Designing a minibinder for an Oceanospirillales phosphatase

A protein surface that mixes acidic, basic and nonpolar side chains poses a chemical problem: a binder must displace water from it and offer something worthwhile in exchange. The target here, phospholysine phosphohistidine inorganic pyrophosphate phosphatase from Oceanospirillales, presents such a site across its helices and loops.

Target sequence: MHLKAVCLDLSGVLYQGPRLLPDARESIAQLRRAGLPLRFVTNTSQRSRHQILVDLETLGLAVEPEELFTAPQAAHQWLKQHGYRPLCLIHPNLKKEFSGLPQQAPNAVLMGDAGKGFTYAHLDQAFRLLHDGAPLVAMGDNRYYQLDDGLHLDAGPFVRALEYAADCQAIITGKPSATFFQQVITSLECDAGEVLMVGDDAASDVQGALNAGLQGALVKTGKYRPGDETRIDGHYWLEDGIAAVVRRVLA

The starting binder has 66 residues and two helices: LRMSEESRELLRKILERIADVLRRMAAGGGEDPEELVQQLIRVLKIFYYFLEDVREEFERQRRAAQ

Co-folded model of the target and the binder:
């Protein structure tokens, strides 16, 4: 199998919280020394692209700005490409990332982790646009997330509520969507089958990549649980962590 | 005109990264000098894009004041 590029998930593959996972820096360095282009991907919709890049520098990961692909970035590209003006229900940290799109007289709904911005009034306004035929664009549809004070709702429940109310399906711009992976592939100037996606999520990372024509590697770090791999349809790699993946790539 | 609190916090983090790389370059420790230069270039790219965002932030404030 000949690989020309490697696509790496961030959390659960390279680091967990504020701490690098074992051999993350050396693994990246080995791939770069082998001449393999790298791309770094994340579904987070709570931090801007610049915030993520600064966090990566602080962790000591050598990631170029052009190598980072995020769910918000994919949503921005999709909306711009199709000429939409979004009503934005998004995290305050992302407002700057969408300020370059016209938003008056909206004809699409953009949804991310808006938190307290998920008011009845905002959801009702979004519903009316969707009922009239506007697309629903969601950066992700996770159910909840963990903070220091416990579990909190993510965007998924609200996406599902609007899908139900308007009898529509959201276009997901983050993983596992084909849209997301296609944008990454386009930046690489190689075929999808020549790219290995490495992640800790069987559905979002590995199955999503396989469905988009990439190769997929599941690591047993991060959110992996034994047996997750049995849900993957297709050929995949299963490795203990990023170092093992890199050893196999370079073998 | 004012930078948002979020922009000020991000600026502080960027400055810390720049200062750290510069101190390590000046110290001449066992690190590869080419890698240190690449780190600095990367942080300066982030800083450049940050400044563009701040400029847009000021433009929005200027229009809101009209």
């Amino acid at each position: 199998m000949h690989l020309k590029a490697v696509c790496l998930d961030l959390s659960g593959v390279l680091y967990q919280g504020p701490r690098l996972l074992p051999d993350a820096r050396e693994s990246i360095a080995q791939l770069r020394r082998a001449g393999l282009p790298l791309r770094f991907v994340t579904n987070t919709s709570q931090r801007s692209r610049h915030q993520i890049l600064v966090d990566l520098e602080t962790l000591g990961l050598a990631v170029e700005p052009e190598e980072l692909f995020t769910a918000p970035q994919a949503a921005h590209q999709w909306l711009k490409q199709h000429g939409y003006r979004p009503l934005c229900l998004i995290h305050p940290n992302l407002k700057k990332e969408f300020s370059g799109l016209p938003q008056q007289a909206p004809n699409a709904v953009l949804m991310g982790d808006a938190g307290k911005g998920f008011t009845y009034a905002h959801l009702d306004q979004a519903f009316r646009l969707l009922h009239d035929g506007a697309p629903l664009v969601a950066m992700g549809d996770n159910r909840y997330y963990q903070l220091d004070d416990g579990l909190h709702l993510d965007a998924g429940p609200f996406v599902r509520a609007l899908e139900y109310a308007a009898d529509c399906q959201a276009i997901i711009t983050g993983k596992p969507s084909a849209t997301f992976f296609q944008q990454v592939i386009t930046s690489l100037e190689c075929d999808a089958g020549e790219v290995l996606m490495v992640g800790d999520d069987a559905a979002s990372d590995v199955q999503g990549a396989l469905n988009a024509g990439l190769q997929g590697a599941l690591v047993k770090t991060g959110k992996y649980r034994p047996g997750d791999e049995t849900r993957i349809d297709g050929h995949y790699w299963l490795e203990d962590g990023i170092a093992a993946v890199v050893r196999r790539v370079l073998a | 005109l004012r930078m948002s609190e979020e922009s000020r916090e991000l600026l502080r983090k960027i400055l810390e990264r720049i200062a750290d790389v510069l101190r390590r370059m000046a110290a001449g420790g066992g690190e590869d000098p080419e890698e240190l230069v690449q780190q600095l270039i990367r942080v300066l790219k982030i800083f450049y894009y940050f400044l563009e965002d701040v400029r847009e932030e000021f433009e929005r404030q200027r229009r809101a004041a009209q």

All structures and outcomes below are computed predictions, plausible but not checked by measurement. Each round mutates the current lead, the best design so far, and is judged against it.

Round 1. Are serine 7 to tyrosine and lysine 45 to histidine bad news for binding?

Result: Yes, predicted binding falls, and the starting design stays. In that design, Ser7 on the first helix hydrogen-bonds to target Lys96, while Lys45 on the second forms a salt bridge with target Glu64 and rests against Pro65. The variant cannot be placed reliably, so its contacts are unknown.

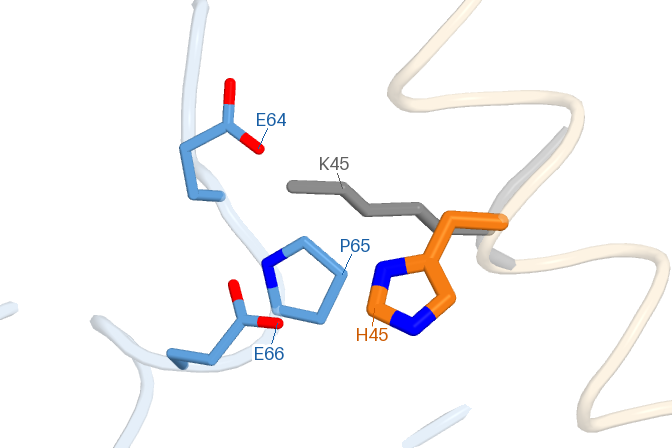
Lysine 45 to histidine, overlaid on the earlier pose, with the old side chain gray, the new one orange and target Glu64, Pro65 and Glu66 blue. Each close-up shows one of several predicted models, with close polar atoms joined by dashes; a bond that most other predictions lack is treated as absent in the text.

Round 2. Does pairing lysine 45 to histidine with arginine 60 to alanine leave binding unchanged?

Result: No, modelled binding goes down. The current lead's Arg60 lies against target Ser99, but the variant's placement is uncertain. Histidine, shorter than lysine and mostly uncharged, is a suspect in both setbacks, though it is not tested alone.

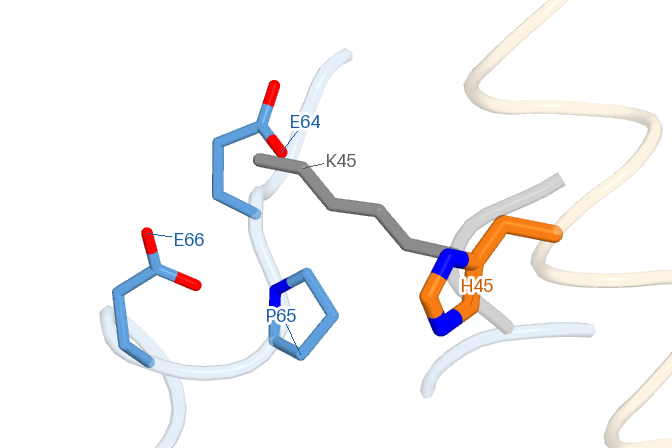
Lysine 45 to histidine beside target Glu64, Pro65 and Glu66.

Round 3. Should glutamate 35 to aspartate with lysine 45 to leucine be avoided?

Result: Not necessarily; the pair is predicted to be about neutral and is not kept. Binder position 35 makes no lasting contact either way. Leu45 still touches target Pro65 but cannot pair with Glu64. The binder shifts, losing its bond to target Lys96 and adding packing on Val54 and Thr58, which may compensate.

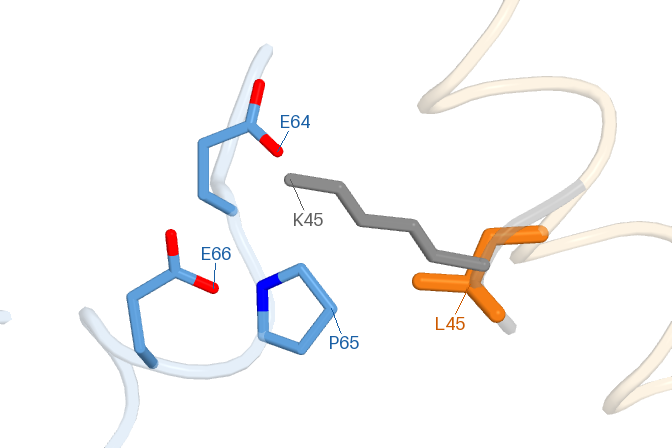
Lysine 45 to leucine beside target Glu64, Pro65 and Glu66.

Round 4. Do glutamine 39 to glutamate and aspartate 53 to glutamate spell trouble for binding?

Result: No, the prediction is about the same, and the current lead stands. Neither residue at binder position 39 steadily engages the target. Asp53 hydrogen-bonds to target His50, whereas the longer Glu53 bonds to target Ser48 and lies against His50 and Gln51. The binder again shifts and loses its bond to target Lys96, suggesting an even trade.

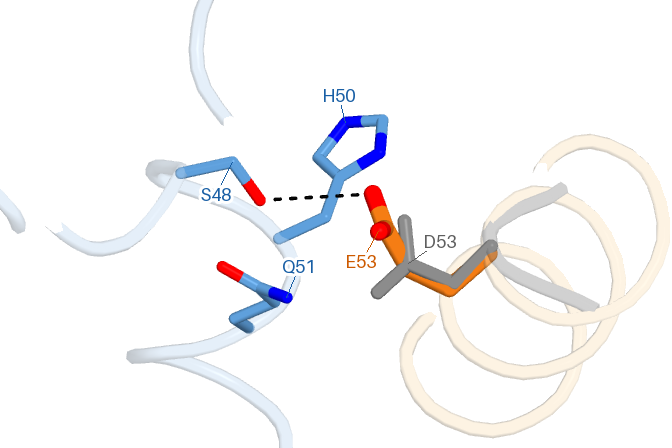
Aspartate 53 to glutamate near target Ser48, His50 and Gln51, with the old binder overlaid on the new pose.

Round 5. Does serine 7 to aspartate leave binding unchanged?

Result: No, predicted binding rises sharply, and this variant becomes the current lead. Where Ser7 offers a hydrogen bond, Asp7 nestles against target Lys96 and forms a salt bridge. Meeting that positive charge with a negative one probably explains the gain. The binder's Glu57 also comes to rest on this lysine.

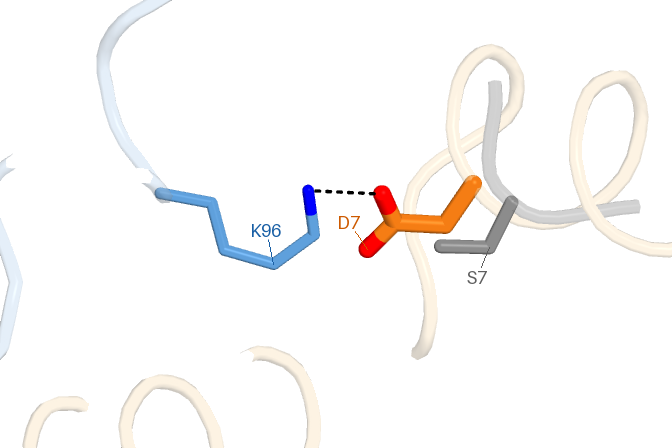
Serine 7 to aspartate beside target Lys96.

Round 6. Should glutamate 56 to alanine with phenylalanine 58 to leucine be avoided?

Result: No, the pair boosts modelled binding, and both mutations are carried forward. Late in the second helix, Glu56 only grazes target Ser99 and Gly100, whereas Ala56 sits against Ser99. Binder position 58 stays out of the interface, while Glu6 gains contact with target Asn93. A small, helix-favoring alanine may fit better here, but the credit cannot be divided.

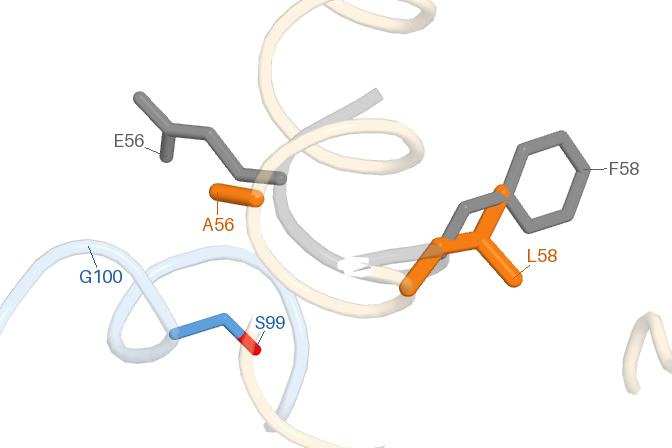
Glutamate 56 to alanine and phenylalanine 58 to leucine, with target Ser99 and Gly100.

Round 7. Are glutamate 6 to arginine and tyrosine 49 to phenylalanine bad news for binding?

Result: Yes, the predicted loss is large, and neither is kept. Arg6 retains contact with target Asn93 and adds a hydrogen bond, while Phe49 keeps target Pro65 and reaches His50. These local contacts do not explain the drop. It may instead reflect binder Ile46 and Phe50 leaving target His50, and binder Val54 leaving target Lys96.

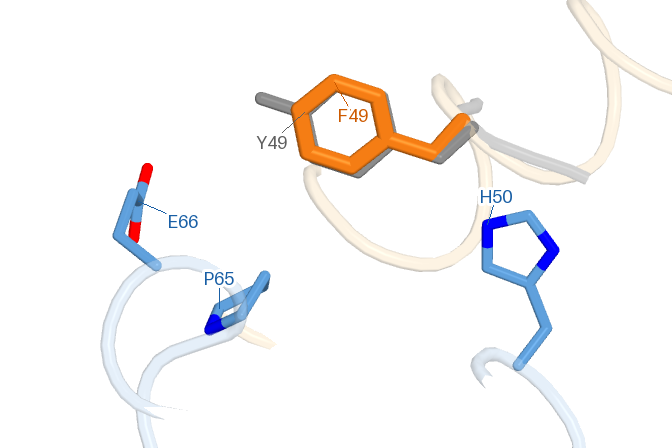
Tyrosine 49 to phenylalanine near target His50, Pro65 and Glu66.

Round 8. Is binding unchanged by isoleucine 46 to leucine and aspartate 53 to tyrosine?

Result: No, computed binding falls steeply, and the pair is discarded. Ile46 fits against target His50, Leu53 and Val54, but the differently branched leucine misses His50. Tyr53 stays against target Lys96 without aspartate's hydrogen bond to His50. Binder Phe50 also loses that histidine, so a loosened hold around it is a plausible cause.

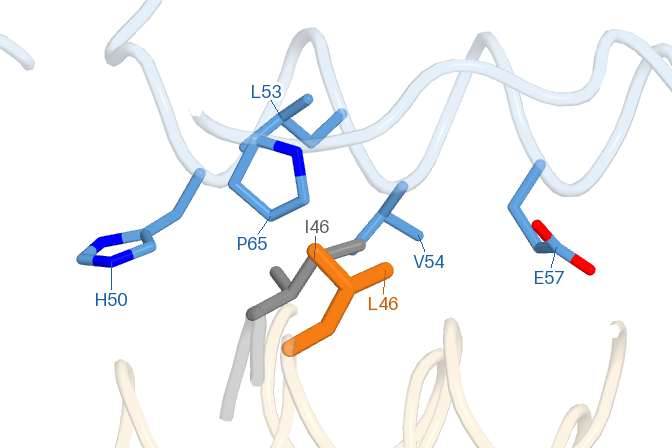
Isoleucine 46 to leucine among target His50, Leu53, Val54, Glu57 and Pro65.

Round 9. Should lysine 45 to tyrosine with glutamate 57 to leucine be avoided?

Result: Yes, expected binding drops greatly. In the current lead, Lys45 bridges to target Glu64 and Glu66, while binder Glu57 touches target Lys96 and hydrogen-bonds to Ser99. Tyrosine lacks the charge and leucine the polar group for those bonds, though no dependable pose emerges to show what happens.

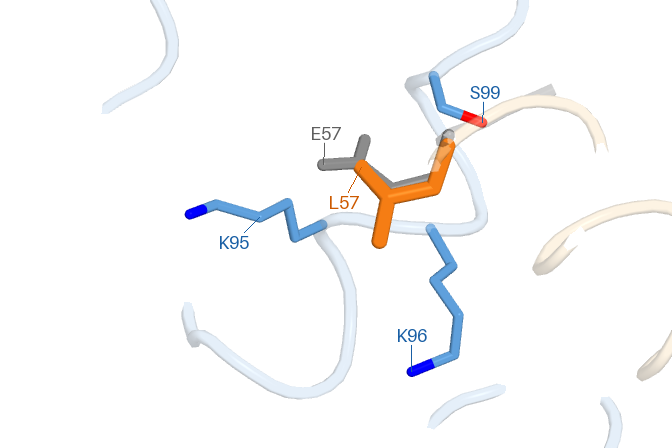
Glutamate 57 to leucine near target Lys95, Lys96 and Ser99.

Round 10. Do lysine 45 to arginine and glutamate 57 to glutamine harm binding?

Result: Yes, predicted binding weakens, so the current lead stays. Arg45 preserves the salt bridges to target Glu64 and Glu66. Gln57 gives up target Ser99 and hydrogen-bonds to Lys96 instead. Removing a negative charge near that lysine may be costly, although arginine's bulk could also contribute.

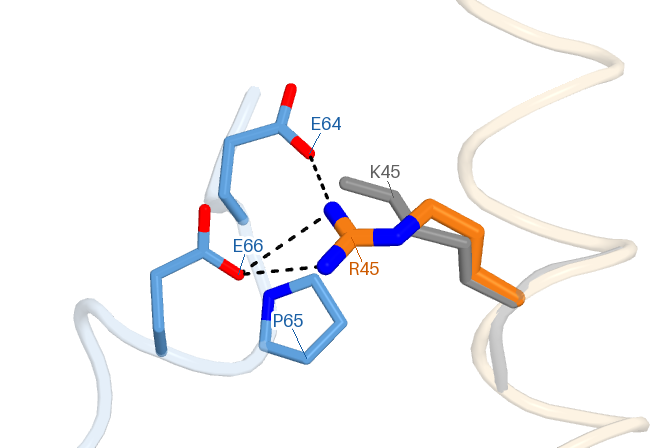
Lysine 45 to arginine beside target Glu64, Pro65 and Glu66.

Round 11. Does arginine 12 to alanine leave binding unchanged?

Result: Yes, modelled binding is essentially unchanged, and the mutation is not adopted. Neither side chain at this first-helix position holds on to the target, which probably explains the tolerance.

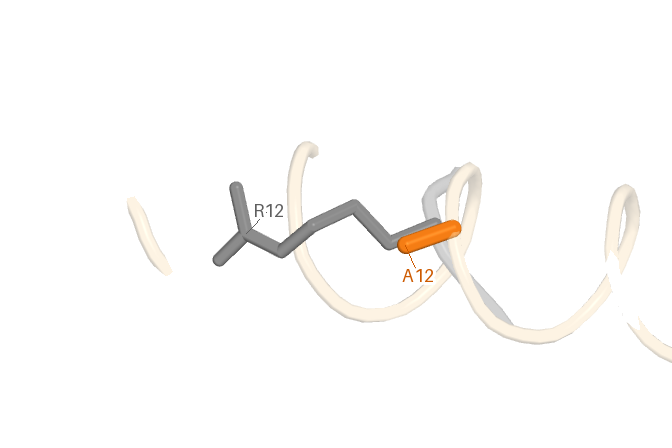
Arginine 12 to alanine, with no target residue close enough to draw.

Round 12. Should arginine 2 to lysine be avoided?

Result: Not necessarily; it is roughly neutral in the prediction, and Arg2 remains. This loop position keeps its positive charge and has no steady target partner. Binder Arg60 comes near the similarly charged target Lys95 without evident cost.

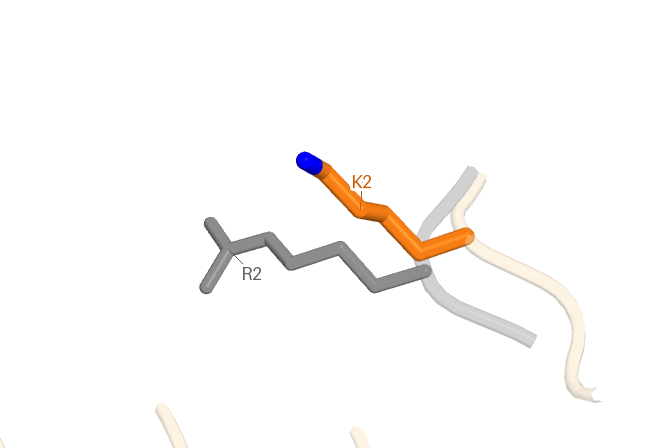
Arginine 2 to lysine, with no target residue within drawing range.

Round 13. Are leucine 10 to glutamine and tyrosine 49 to lysine bad news for binding?

Result: Yes, predicted binding is much weaker, and both are dropped. In the current lead, Leu10 covers target His50, Gln51 and Val54, and binder Tyr49 leans on target Pro65. More water-loving replacements probably undermine this packing, but the variant's position is too uncertain to confirm it.

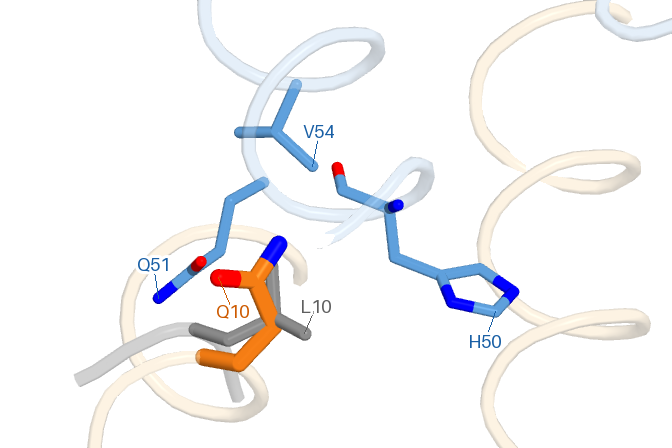
Leucine 10 to glutamine near target His50, Gln51 and Val54.

Round 14. Does binding stay the same with arginine 42 to glutamate?

Result: No, computed binding plunges, and Arg42 stays. This second-helix arginine forms a salt bridge with target Glu57 and stretches along Ala62 and Glu64. The variant has no trustworthy pose, but repulsion between the new glutamate and those target acids is a likely explanation.

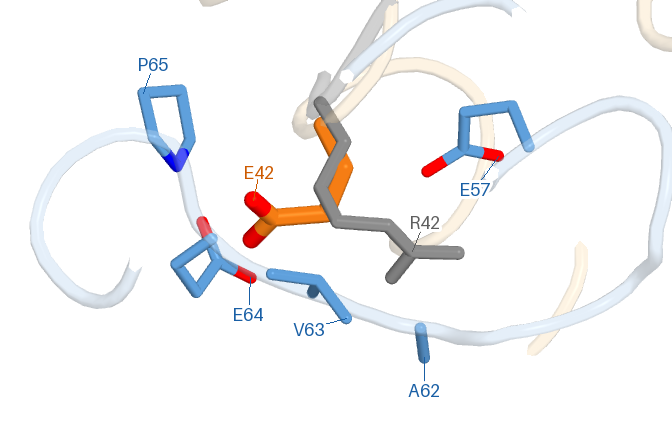
Arginine 42 to glutamate, overlaid on the earlier pose, near target Glu57, Ala62, Val63, Glu64 and Pro65.

Round 15. Should aspartate 7 to alanine be avoided?

Result: Yes, predicted binding drops sharply, and Asp7 is retained. Ala7 merely brushes target Lys96 and cannot form the salt bridge. Along the same helix, Glu6, Lys13 and Ile14 lose their respective contacts with target Asn93, Asp55 and Val54. The charge pair therefore seems to anchor much of the first helix.

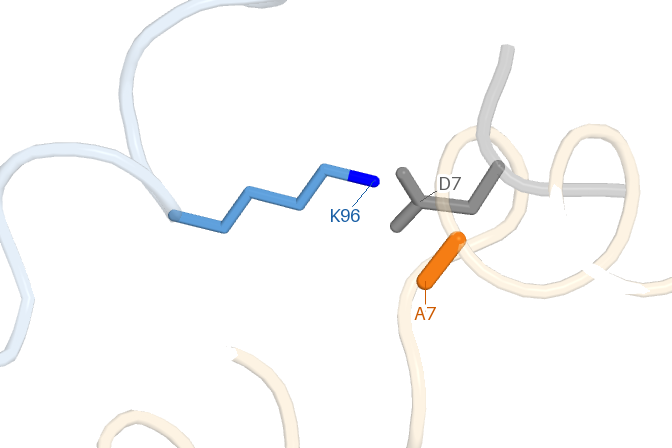
Aspartate 7 to alanine beside target Lys96.

Round 16. Do glutamine 39 to tyrosine and glutamate 57 to tyrosine hurt binding?

Result: Yes, modelled binding declines, and neither is kept. Tyr39 lies against target Glu57, which Gln39 only skims, but binder Val43 loses its contact there. Tyr57 still touches target Lys96 and Ser99, without the negative charge or the hydrogen bond to Ser99. The aromatic surface apparently fails to repay these losses.

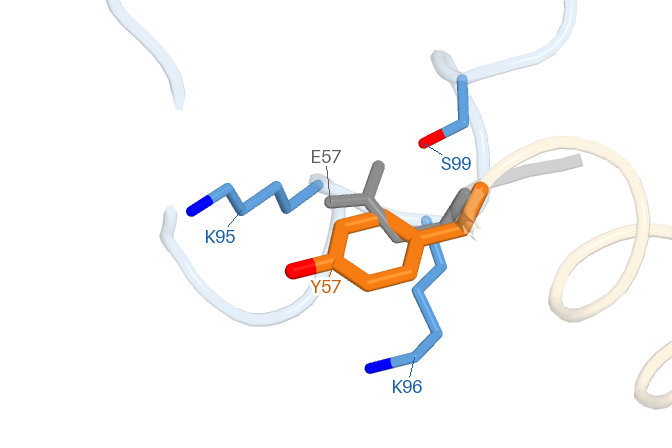
Glutamate 57 to tyrosine near target Lys95, Lys96 and Ser99.

Round 17. Do leucine 11 to asparagine and arginine 17 to leucine leave binding unchanged?

Result: No, predicted binding goes up, and both enter the current lead. Binder position 11 has no steady target contact before or after. Arg17 hardly reaches target Glu57 and Thr58, whereas Leu17 settles against Glu57, perhaps along its nonpolar stem. Binder Glu6 and Gln39 gain hydrogen bonds to target Gln51 and Glu57, respectively. A closer fit may explain the gain, though neither mutation is tested alone.

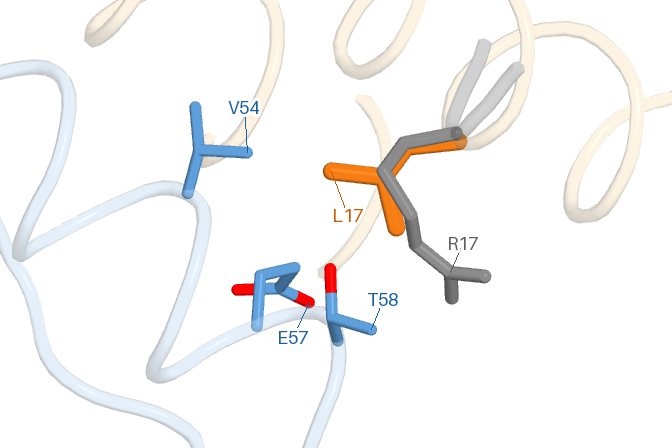
Arginine 17 to leucine near target Val54, Glu57 and Thr58.

The best design overall carries serine 7 to aspartate, leucine 11 to asparagine, arginine 17 to leucine, glutamate 56 to alanine and phenylalanine 58 to leucine. It is predicted to bind far better than the start, with a confidently modelled interface.

Final sequence: LRMSEEDRELNRKILELIADVLRRMAAGGGEDPEELVQQLIRVLKIFYYFLEDVRAELERQRRAAQ

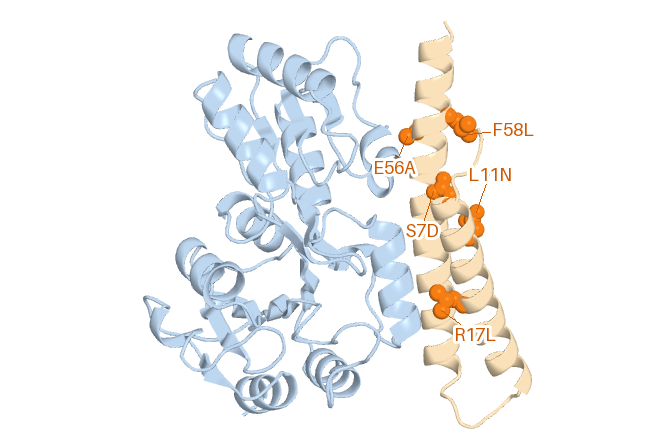
The whole final complex, with the target pale blue, the binder pale orange and side chains that differ from the start as orange spheres.

The predictions favor a binder that matches the target's charges on both sides of the site. The clearest evidence, from single mutations, supports aspartate at binder position 7 facing target Lys96, and arginine at position 42 facing target Glu57 and Glu64. Binder Lys45 suits target Glu64 and Glu66, although leucine is tolerated in one shifted pose.

Between these charges, the modelled interface rests on close nonpolar packing: binder Leu10, Ile14, Ile46 and Phe50 cover the patch around target His50, Leu53 and Val54, and binder Tyr49 meets target Pro65 while hydrogen-bonding to Glu66. Paired mutations also suggest, less firmly, leucine at binder position 17, a small residue at 56, and acidic hydrogen-bonding side chains at 53 and 57. Binder positions 2 and 12 appear to matter little.

The predictions argue against removing the acid at binder position 7 or placing one at 42. With less certainty, they discourage polar replacements for Leu10, altered packing around target His50, rings at binder positions 45 and 53, and uncharged residues at 57.